The target is an SRPBCC family protein.

Target sequence: MSDIIISDKQLSSSAYSAIINLPIEQVDIAEWLFNLPEAEYQRCCPPDHISAGSTTTDDGTRMSINVEMIGKTLMVQHYVAEVATSSLCRMVSTSDAFTPNGRTRVQVIWTLSVKKIDENTCEYTNSVVAHPTQEFLDFIAEHGTPFEEAAEARQRDGGNHNGRETPLFAASIERRARARQQAKAA

Starting minibinder sequence: MKKFLDAKEFKKLLKENGLDPLADIIPPDATDKELAKAIVKAFKASEKLPPEQRKKLDAVVQEMAEKSR

The predicted pose of the binder on its target:
Amino acid sequence: MSDIIISDKQLSSSAYSAIINLPIEQVDIAEWLFNLPEAEYQRCCPPDHISAGSTTTDDGTRMSINVEMIGKTLMVQHYVAEVATSSLCRMVSTSDAFTPNGRTRVQVIWTLSVKKIDENTCEYTNSVVAHPTQEFLDFIAEHGTPFEEAAEARQRDGGNHNGRETPLFAASIERRARARQQAKAA
Amino acid sequence: MKKFLDAKEFKKLLKENGLDPLADIIPPDATDKELAKAIVKAFKASEKLPPEQRKKLDAVVQEMAEKSR
Repeated sequence: MSDIIISDKQLSSSAYSAIINLPIEQVDIAEWLFNLPEAEYQRCCPPDHISAGSTTTDDGTRMSINVEMIGKTLMVQHYVAEVATSSLCRMVSTSDAFTPNGRTRVQVIWTLSVKKIDENTCEYTNSVVAHPTQEFLDFIAEHGTPFEEAAEARQRDGGNHNGRETPLFAASIERRARARQQAKAA
Repeated sequence: MKKFLDAKEFKKLLKENGLDPLADIIPPDATDKELAKAIVKAFKASEKLPPEQRKKLDAVVQEMAEKSR
């Protein structure tokens, strides 16, 4: 099978934002993501979030493994960090998607960012873009699903999931940043 | 507090379903980080499996997800 990404077609694109009530200097997106306990991940979008873990590619690039439901699809995300800083993580995955019609694969690009609002607040943005693989296109053709129909369903289910997780991710980021600051003060 | 990716359980289910080559990728006492890396390798290796074996892997994955809920 091939990991050919069809980048000129888009399955979905969503972005949601939430406020973090801390100075941007106290927020560290990469530290949060790559040290996120499974139980905390599960609390960030119940019942959709199932598991989170971190590792590296063979050449040492950081990875996040995220297992979650998006609609009726169980996603196993293999996010490779193209950028991982305190204010920006851009994660690219060729994900395994376990649908009611069988397993297929899609590209998912997950971008987490913060920008300063004022001395005491910043805005967290959670962005997800999905593209078909050639395997995905073959898969939906085999099952008689037009691309536009598949994309509409993915946009709906992905948007619903991402909208619900975003404020909870922001709360988790804030909560863990506060705990980190309290540990330093002790 | 049941983990989705329990290394012993995952290996056991894989072997019970005749997926020993995939089970062998997973260290028996894997740390969470080692297990995550092994899972990536196992899914990549599954691309080479015959369709019937891939379906068995899919069932194992869904069983692990269900047990973690």

Every structure and effect described here is a computed prediction of how the two proteins meet, and none is a measurement.

Problem. Assume K37I is introduced into the starting binder, which is the incumbent (the best design so far). Is binding predicted to drop?

Solution. Yes, it is predicted to drop. Lys37, in the binder's third helix, rests against target Thr55. Isoleucine is shorter, branched and uncharged, and with it the binder has no reliable placement on the target. Lysine's reach or charge may matter here.

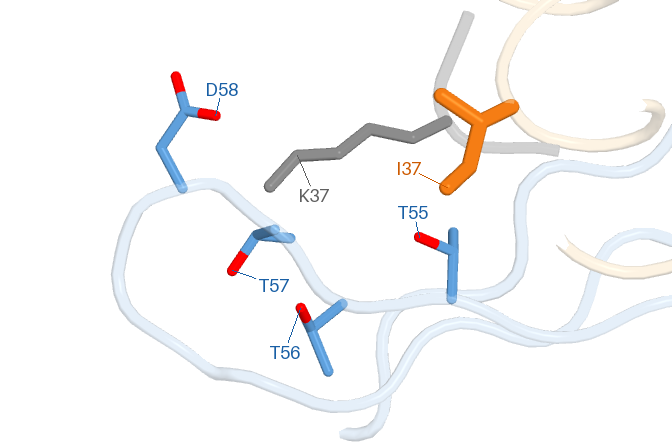
K37I near target Thr55, Thr56, Thr57 and Asp58, with the old side chain gray, the new one orange and target residues blue. Here and below, any dashes link polar atoms that lie close in one sampled model; the text goes by what most predictions agree on, which may be fewer bonds.

Problem. Does R54F tend to improve or spoil predicted binding?

Solution. It spoils it badly. Arg54, in the binder's fourth helix, lies close to target Arg103. Removing a clash of like charges might seem helpful, yet the phenylalanine design finds no dependable pose. The known contact does not explain the loss.

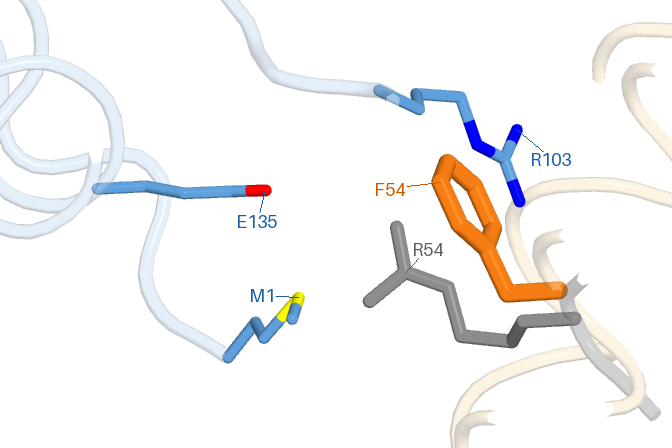
R54F laid onto the incumbent's pose, near target Met1, Arg103 and Glu135.

Problem. Is D58H a predicted improvement over the incumbent?

Solution. No, it is a step backward. Binder Asp58, in the fourth helix, lies against target Phe98 and Arg103 and forms a salt bridge with the arginine. Histidine cannot supply the negative charge, which may be why its design has no settled position.

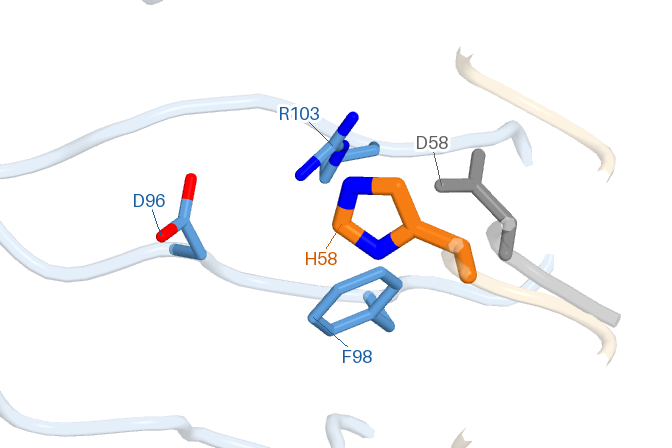
D58H laid onto the incumbent's pose, near target Asp96, Phe98 and Arg103.

Problem. Following K37L+R54L, how does the design compare with the incumbent?

Solution. It is predicted to bind far worse. Leucines replace the binder's lysine on target Thr55 and its arginine near target Arg103, and no convincing complex emerges. Two positive charges go at once, so the loss cannot be assigned to either replacement.

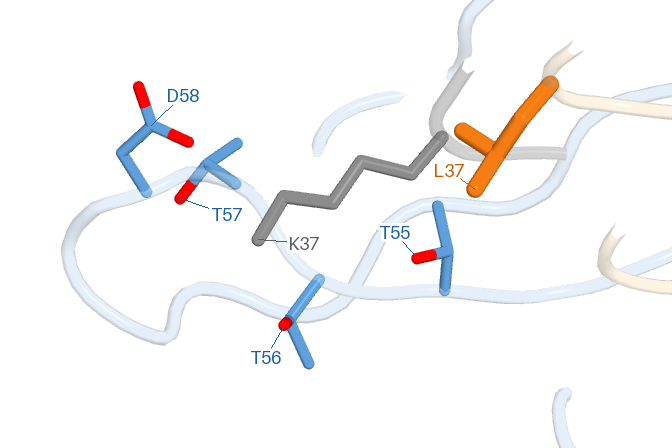
K37L near target Thr55, Thr56, Thr57 and Asp58.

Problem. What would you expect R54H to do to the strength of binding, if anything?

Solution. It is expected to weaken it greatly. Histidine is more polar than phenylalanine or leucine, but it too leaves the pose uncertain. Despite its nearness to target Arg103, binder Arg54 seems to supply something these residues lack, perhaps support for the binder's own fold.

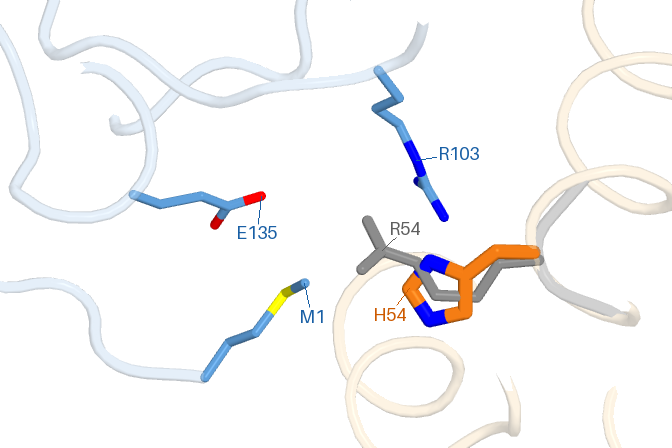
R54H laid onto the incumbent's pose, near target Met1, Arg103 and Glu135.

Problem. Classify K3M as affinity-enhancing, affinity-reducing or neutral in prediction.

Solution. It is predicted to be affinity-reducing. Lys3, in the binder's opening loop, only grazes target Glu38, yet the methionine design cannot be placed with confidence. Attraction between opposite charges could contribute, though so faint a contact is thin evidence.

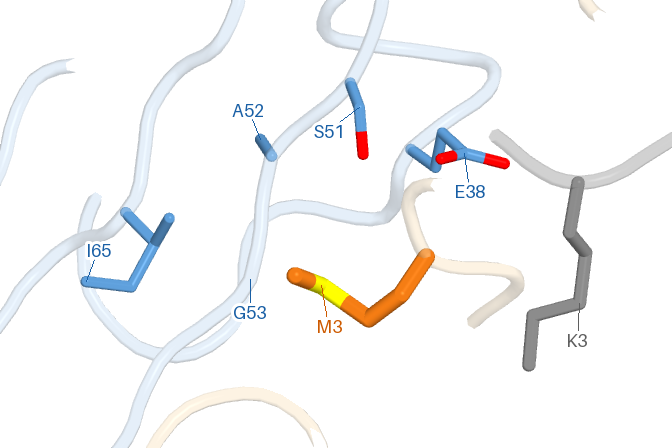
K3M laid onto the incumbent's pose, near target Glu38, Ser51 and Ile65.

Problem. Suppose R69E is introduced. Is binding predicted to drop?

Solution. Yes, a drop is predicted. Arg69, at the binder's C-terminus, leans on target Met69. Glutamate shortens the side chain and reverses its charge, and no reliable pose results. Either change could be responsible.

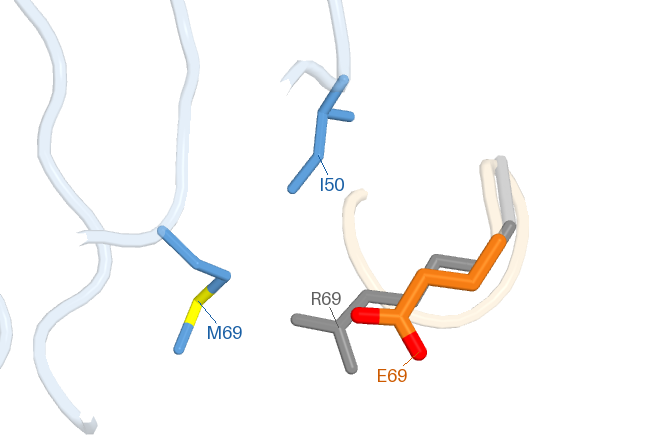
R69E laid onto the incumbent's pose, near target Ile50 and Met69.

Problem. Would E47D tend to help or harm predicted binding?

Solution. It helps. Glu47, in the binder's third helix, forms a salt bridge with target Arg105, and aspartate keeps that bridge with one less methylene. The shorter side chain may hold the charge in place with less flexibility to give up, although the contacts themselves are unchanged. E47D is carried into the new incumbent.

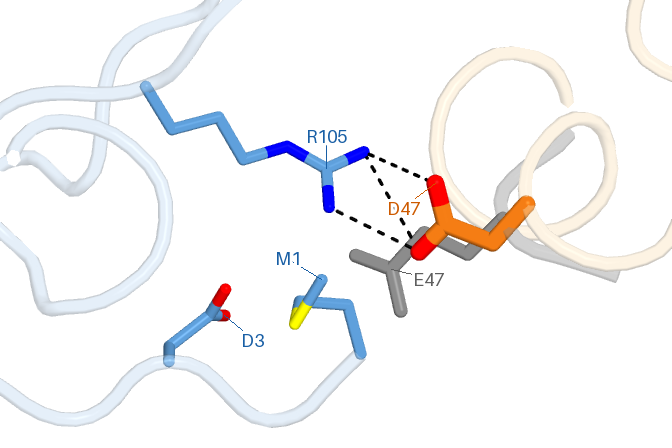
E47D near target Met1, Asp3 and Arg105.

Problem. Is the F4S design expected to bind better than the incumbent?

Solution. No, it is a long step backward. Phe4, in the binder's opening loop, covers target Ile50, Ser51 and Val67. Small, polar serine probably leaves this largely hydrophobic patch uncovered, and the design has no clear docking position.

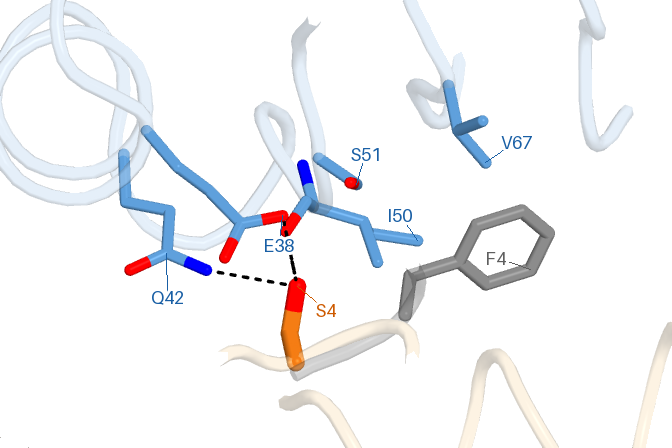
F4S near target Ile50, Ser51 and Val67.

Problem. After D58E+V61A, how does predicted binding compare with the incumbent's?

Solution. It is much worse. Binder Asp58 and Val61 both sit against target Phe98, and the aspartate also pairs with target Arg103. Glutamate moves the charge outward while alanine removes hydrophobic bulk, and the pose becomes unreliable. Neither replacement is tested alone, so their shares are unknown.

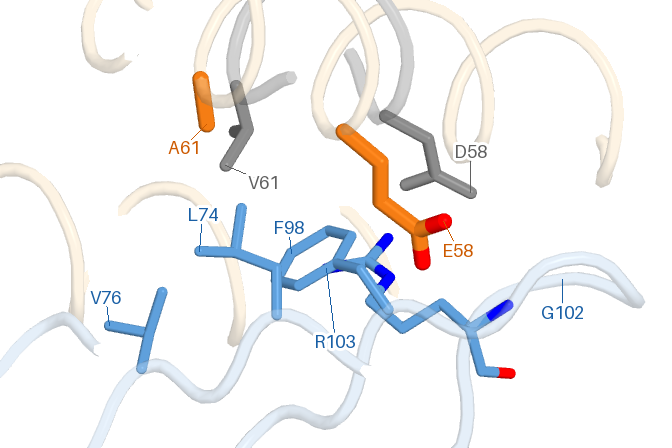
D58E+V61A laid onto the incumbent's pose, near target Leu74, Val76, Phe98 and Arg103.

Problem. What effect, if any, would you expect from K33Q?

Solution. It is predicted to strengthen binding greatly. At this position in the binder's third helix, glutamine does what lysine did, lying against target Thr55 and making a backbone hydrogen bond to it. Elsewhere, binder Ala36 now meets target Ile65 and binder Ser68 gains a backbone hydrogen bond to target Gln42, while binder Phe4 leaves target Ile50.

The local contacts do not explain the gain, but the neutral side chain may let the binder settle a little differently. The incumbent now carries K33Q+E47D.

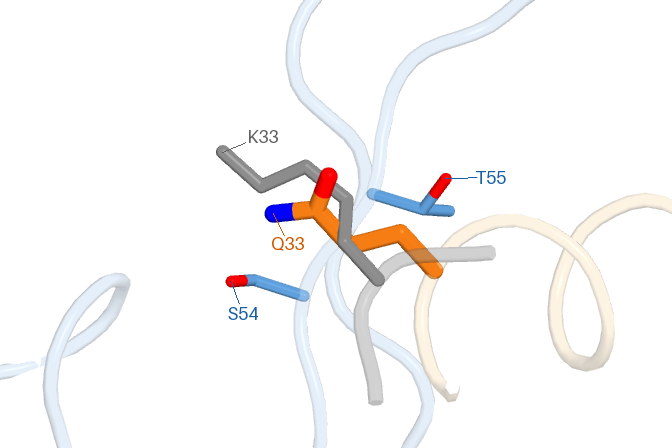
K33Q near target Ser54 and Thr55.

Problem. On this new incumbent, is K37I predicted to be affinity-enhancing, affinity-reducing or neutral?

Solution. It is strongly affinity-reducing in prediction. Binder Lys37 lies firmly against target Thr55, whereas isoleucine merely brushes target Thr55, Thr56 and Thr57. Added hydrophobicity appears to be a poor trade for a long, charged side chain beside this polar strand.

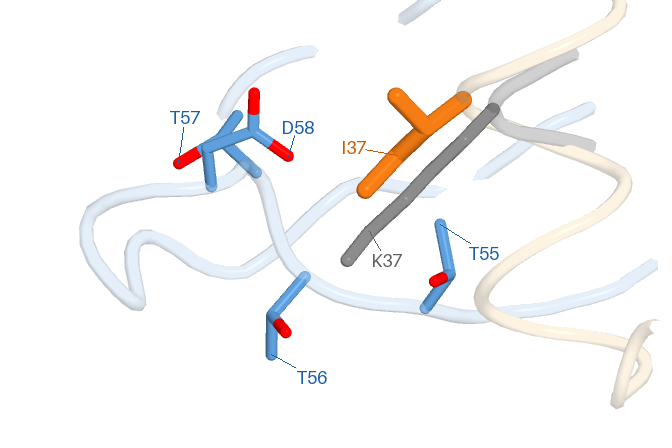
K37I near target Thr55, Thr56, Thr57 and Asp58.

Problem. Assume K37T+S46D is introduced. Is binding predicted to fall?

Solution. Yes, steeply. In the binder's third helix, Lys37 contacts target Thr55 and Ser46 hydrogen-bonds to target Arg103. An aspartate could in principle pair with that arginine, but the design yields no trustworthy pose. This result cannot separate the two replacements.

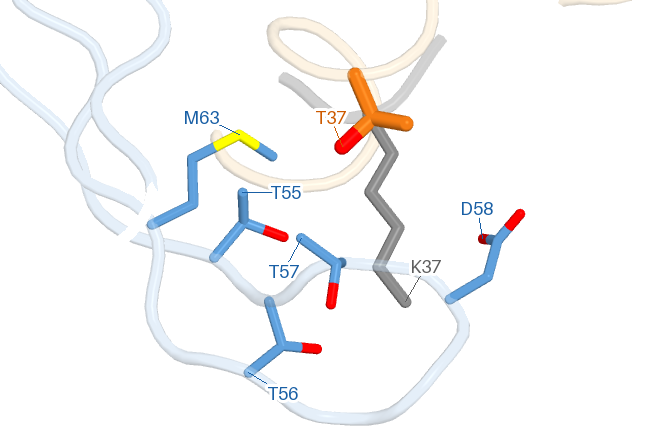
K37T laid onto the incumbent's pose, near target Thr55, Thr56, Asp58 and Met63.

Problem. Does S68A tend to improve or spoil the modelled binding?

Solution. It spoils it severely. Ser68, in the binder's fourth helix, makes a backbone hydrogen bond to target Gln42. Alanine has only glancing contact with target Gln42 and Ile50, although binder Asp58 gains packing against target Arg103. Alanine has the same backbone atoms, so losing the hydroxyl may act indirectly, by shifting the end of the helix.

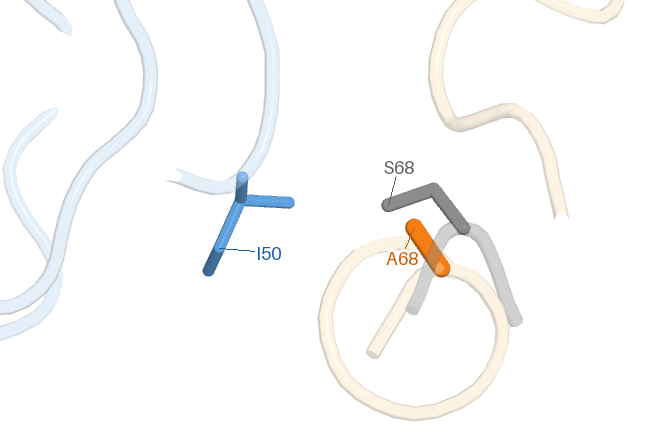
S68A near target Ile50.

Problem. Is K37T alone a predicted improvement over the incumbent?

Solution. No, it falls far behind. Threonine swaps lysine's packing on target Thr55 for a hydrogen bond. Binder Phe4 gains contacts with target Glu38 and Ile50, and binder Asp58 packs against target Arg103.

However, the third helix loses the backbone hydrogen bond from Gln33 to target Thr55, the contact of Val40 with target His78, and the salt bridge from Lys41 to the target's own Asp58. These losses appear to outweigh the gains. K37T could also account for the earlier K37T+S46D result, which leaves the effect of S46D unknown.

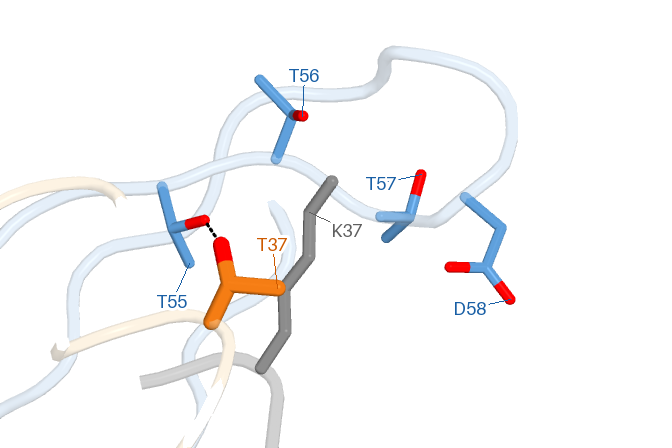
K37T near target Thr55, Thr56, Thr57 and Asp58.

Problem. Following F43Y, how does the design compare with the incumbent?

Solution. It is predicted to bind much worse. Phe43, in the binder's third helix, nestles among target Val76, His78, Asp96 and Phe98, with backbone hydrogen bonds to target Arg103 and Arg105. Tyrosine adds only a hydroxyl, yet no firm pose remains. The site may have no room for it, or no partner to repay the cost of burying it.

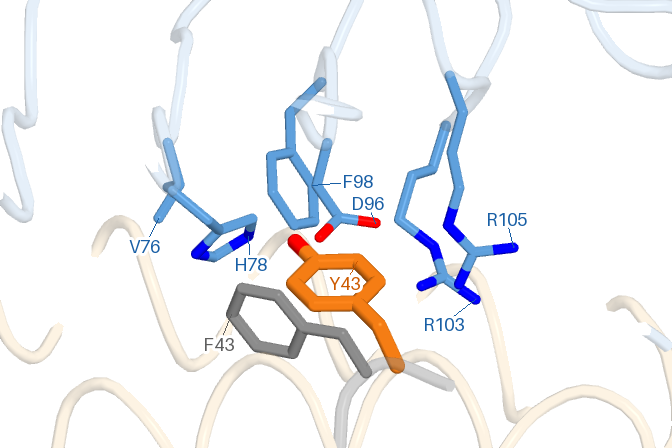
F43Y laid onto the incumbent's pose, near target Val76, His78, Asp96 and Phe98.

Problem. What would you expect K37N to do to binding, if anything?

Solution. It is expected to weaken it sharply. Asparagine still lies against target Thr55, and binder Phe4 gains target Ile50. But binder Val40 moves from target His78 to Met63 and Ile65, and backbone hydrogen bonds are lost from binder Phe43 to target Arg105 and from binder Ser68 to target Gln42. Touching Thr55 is apparently not enough, since polar and hydrophobic replacements alike lack lysine's length and charge.

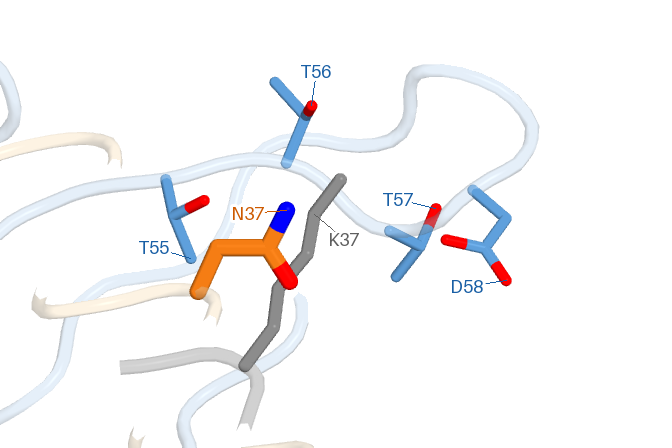
K37N near target Thr55, Thr56, Thr57 and Asp58.

Problem. Classify K2Q+F43L by its predicted effect: affinity-enhancing, affinity-reducing or neutral.

Solution. It is predicted to be affinity-enhancing. Position 2, in the binder's opening loop, makes no lasting target contact as either residue. Binder Leu43 keeps the packing on target Asp96 and the backbone hydrogen bond to Arg105, but gives up phenylalanine's contacts with target Val76, His78, Phe98 and Arg103. Meanwhile binder Phe4 regains target Ile50, binder Asp58 packs against target Arg103, and binder Gln62 reaches target Phe98.

A smaller residue at 43 may let the fourth helix sit closer, but neither replacement is isolated, so the credit belongs to the pair. Both are kept.

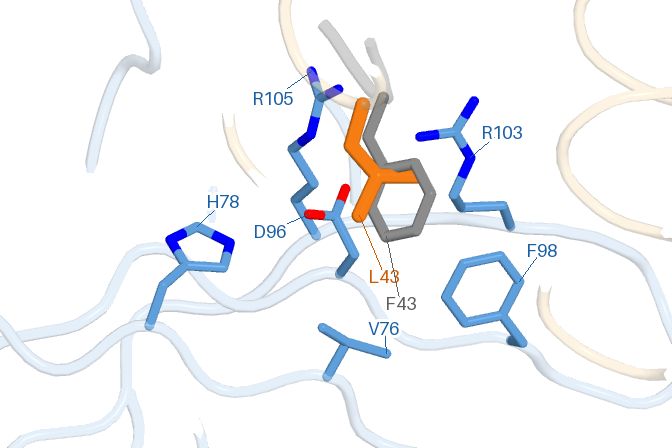
F43L near target Val76, His78, Asp96, Phe98, Arg103 and Arg105.

The best design overall carries K2Q+K33Q+F43L+E47D. It has a confidently modelled interface and is predicted to bind far better than the starting binder.

Final sequence: MQKFLDAKEFKKLLKENGLDPLADIIPPDATDQELAKAIVKALKASDKLPPEQRKKLDAVVQEMAEKSR

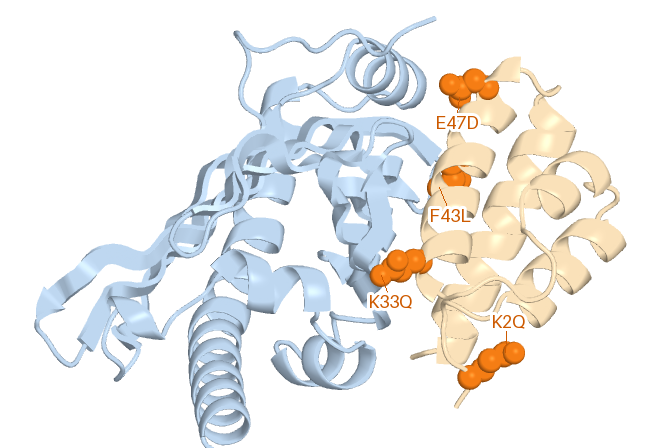
The whole final complex, with the target pale blue, the binder pale orange and the side chains that differ from the start as orange spheres.

The predictions favor a binder whose third helix lies along the target strand around Thr55, with neutral Gln33, small Ala36 and long, positive Lys37. In the final model, binder Lys37 also hydrogen-bonds to the backbone of target Thr56 and joins binder Lys41 in pairing with target Asp58, which offers a plausible reason why uncharged replacements at 37 fare poorly.

At the target's Arg103 and Arg105, the predictions favor short acids, binder Asp58 and Asp47 respectively, with binder Ser46 adding a hydrogen bond to Arg103. Nonpolar contact comes from binder Phe4 on target Ile50 and Val67, binder Val40 on target His78, binder Val61 on target Phe98 and binder Ala65 on target Leu74. Binder position 43 suits phenylalanine or, at least alongside K2Q, leucine.

The predictions argue against tyrosine at binder position 43, serine at 4, histidine at 58 and the D58E+V61A pair. They also favor keeping binder Lys3, Arg54, Ser68 and Arg69, even though their contacts look minor or, for Arg54, unfavorable.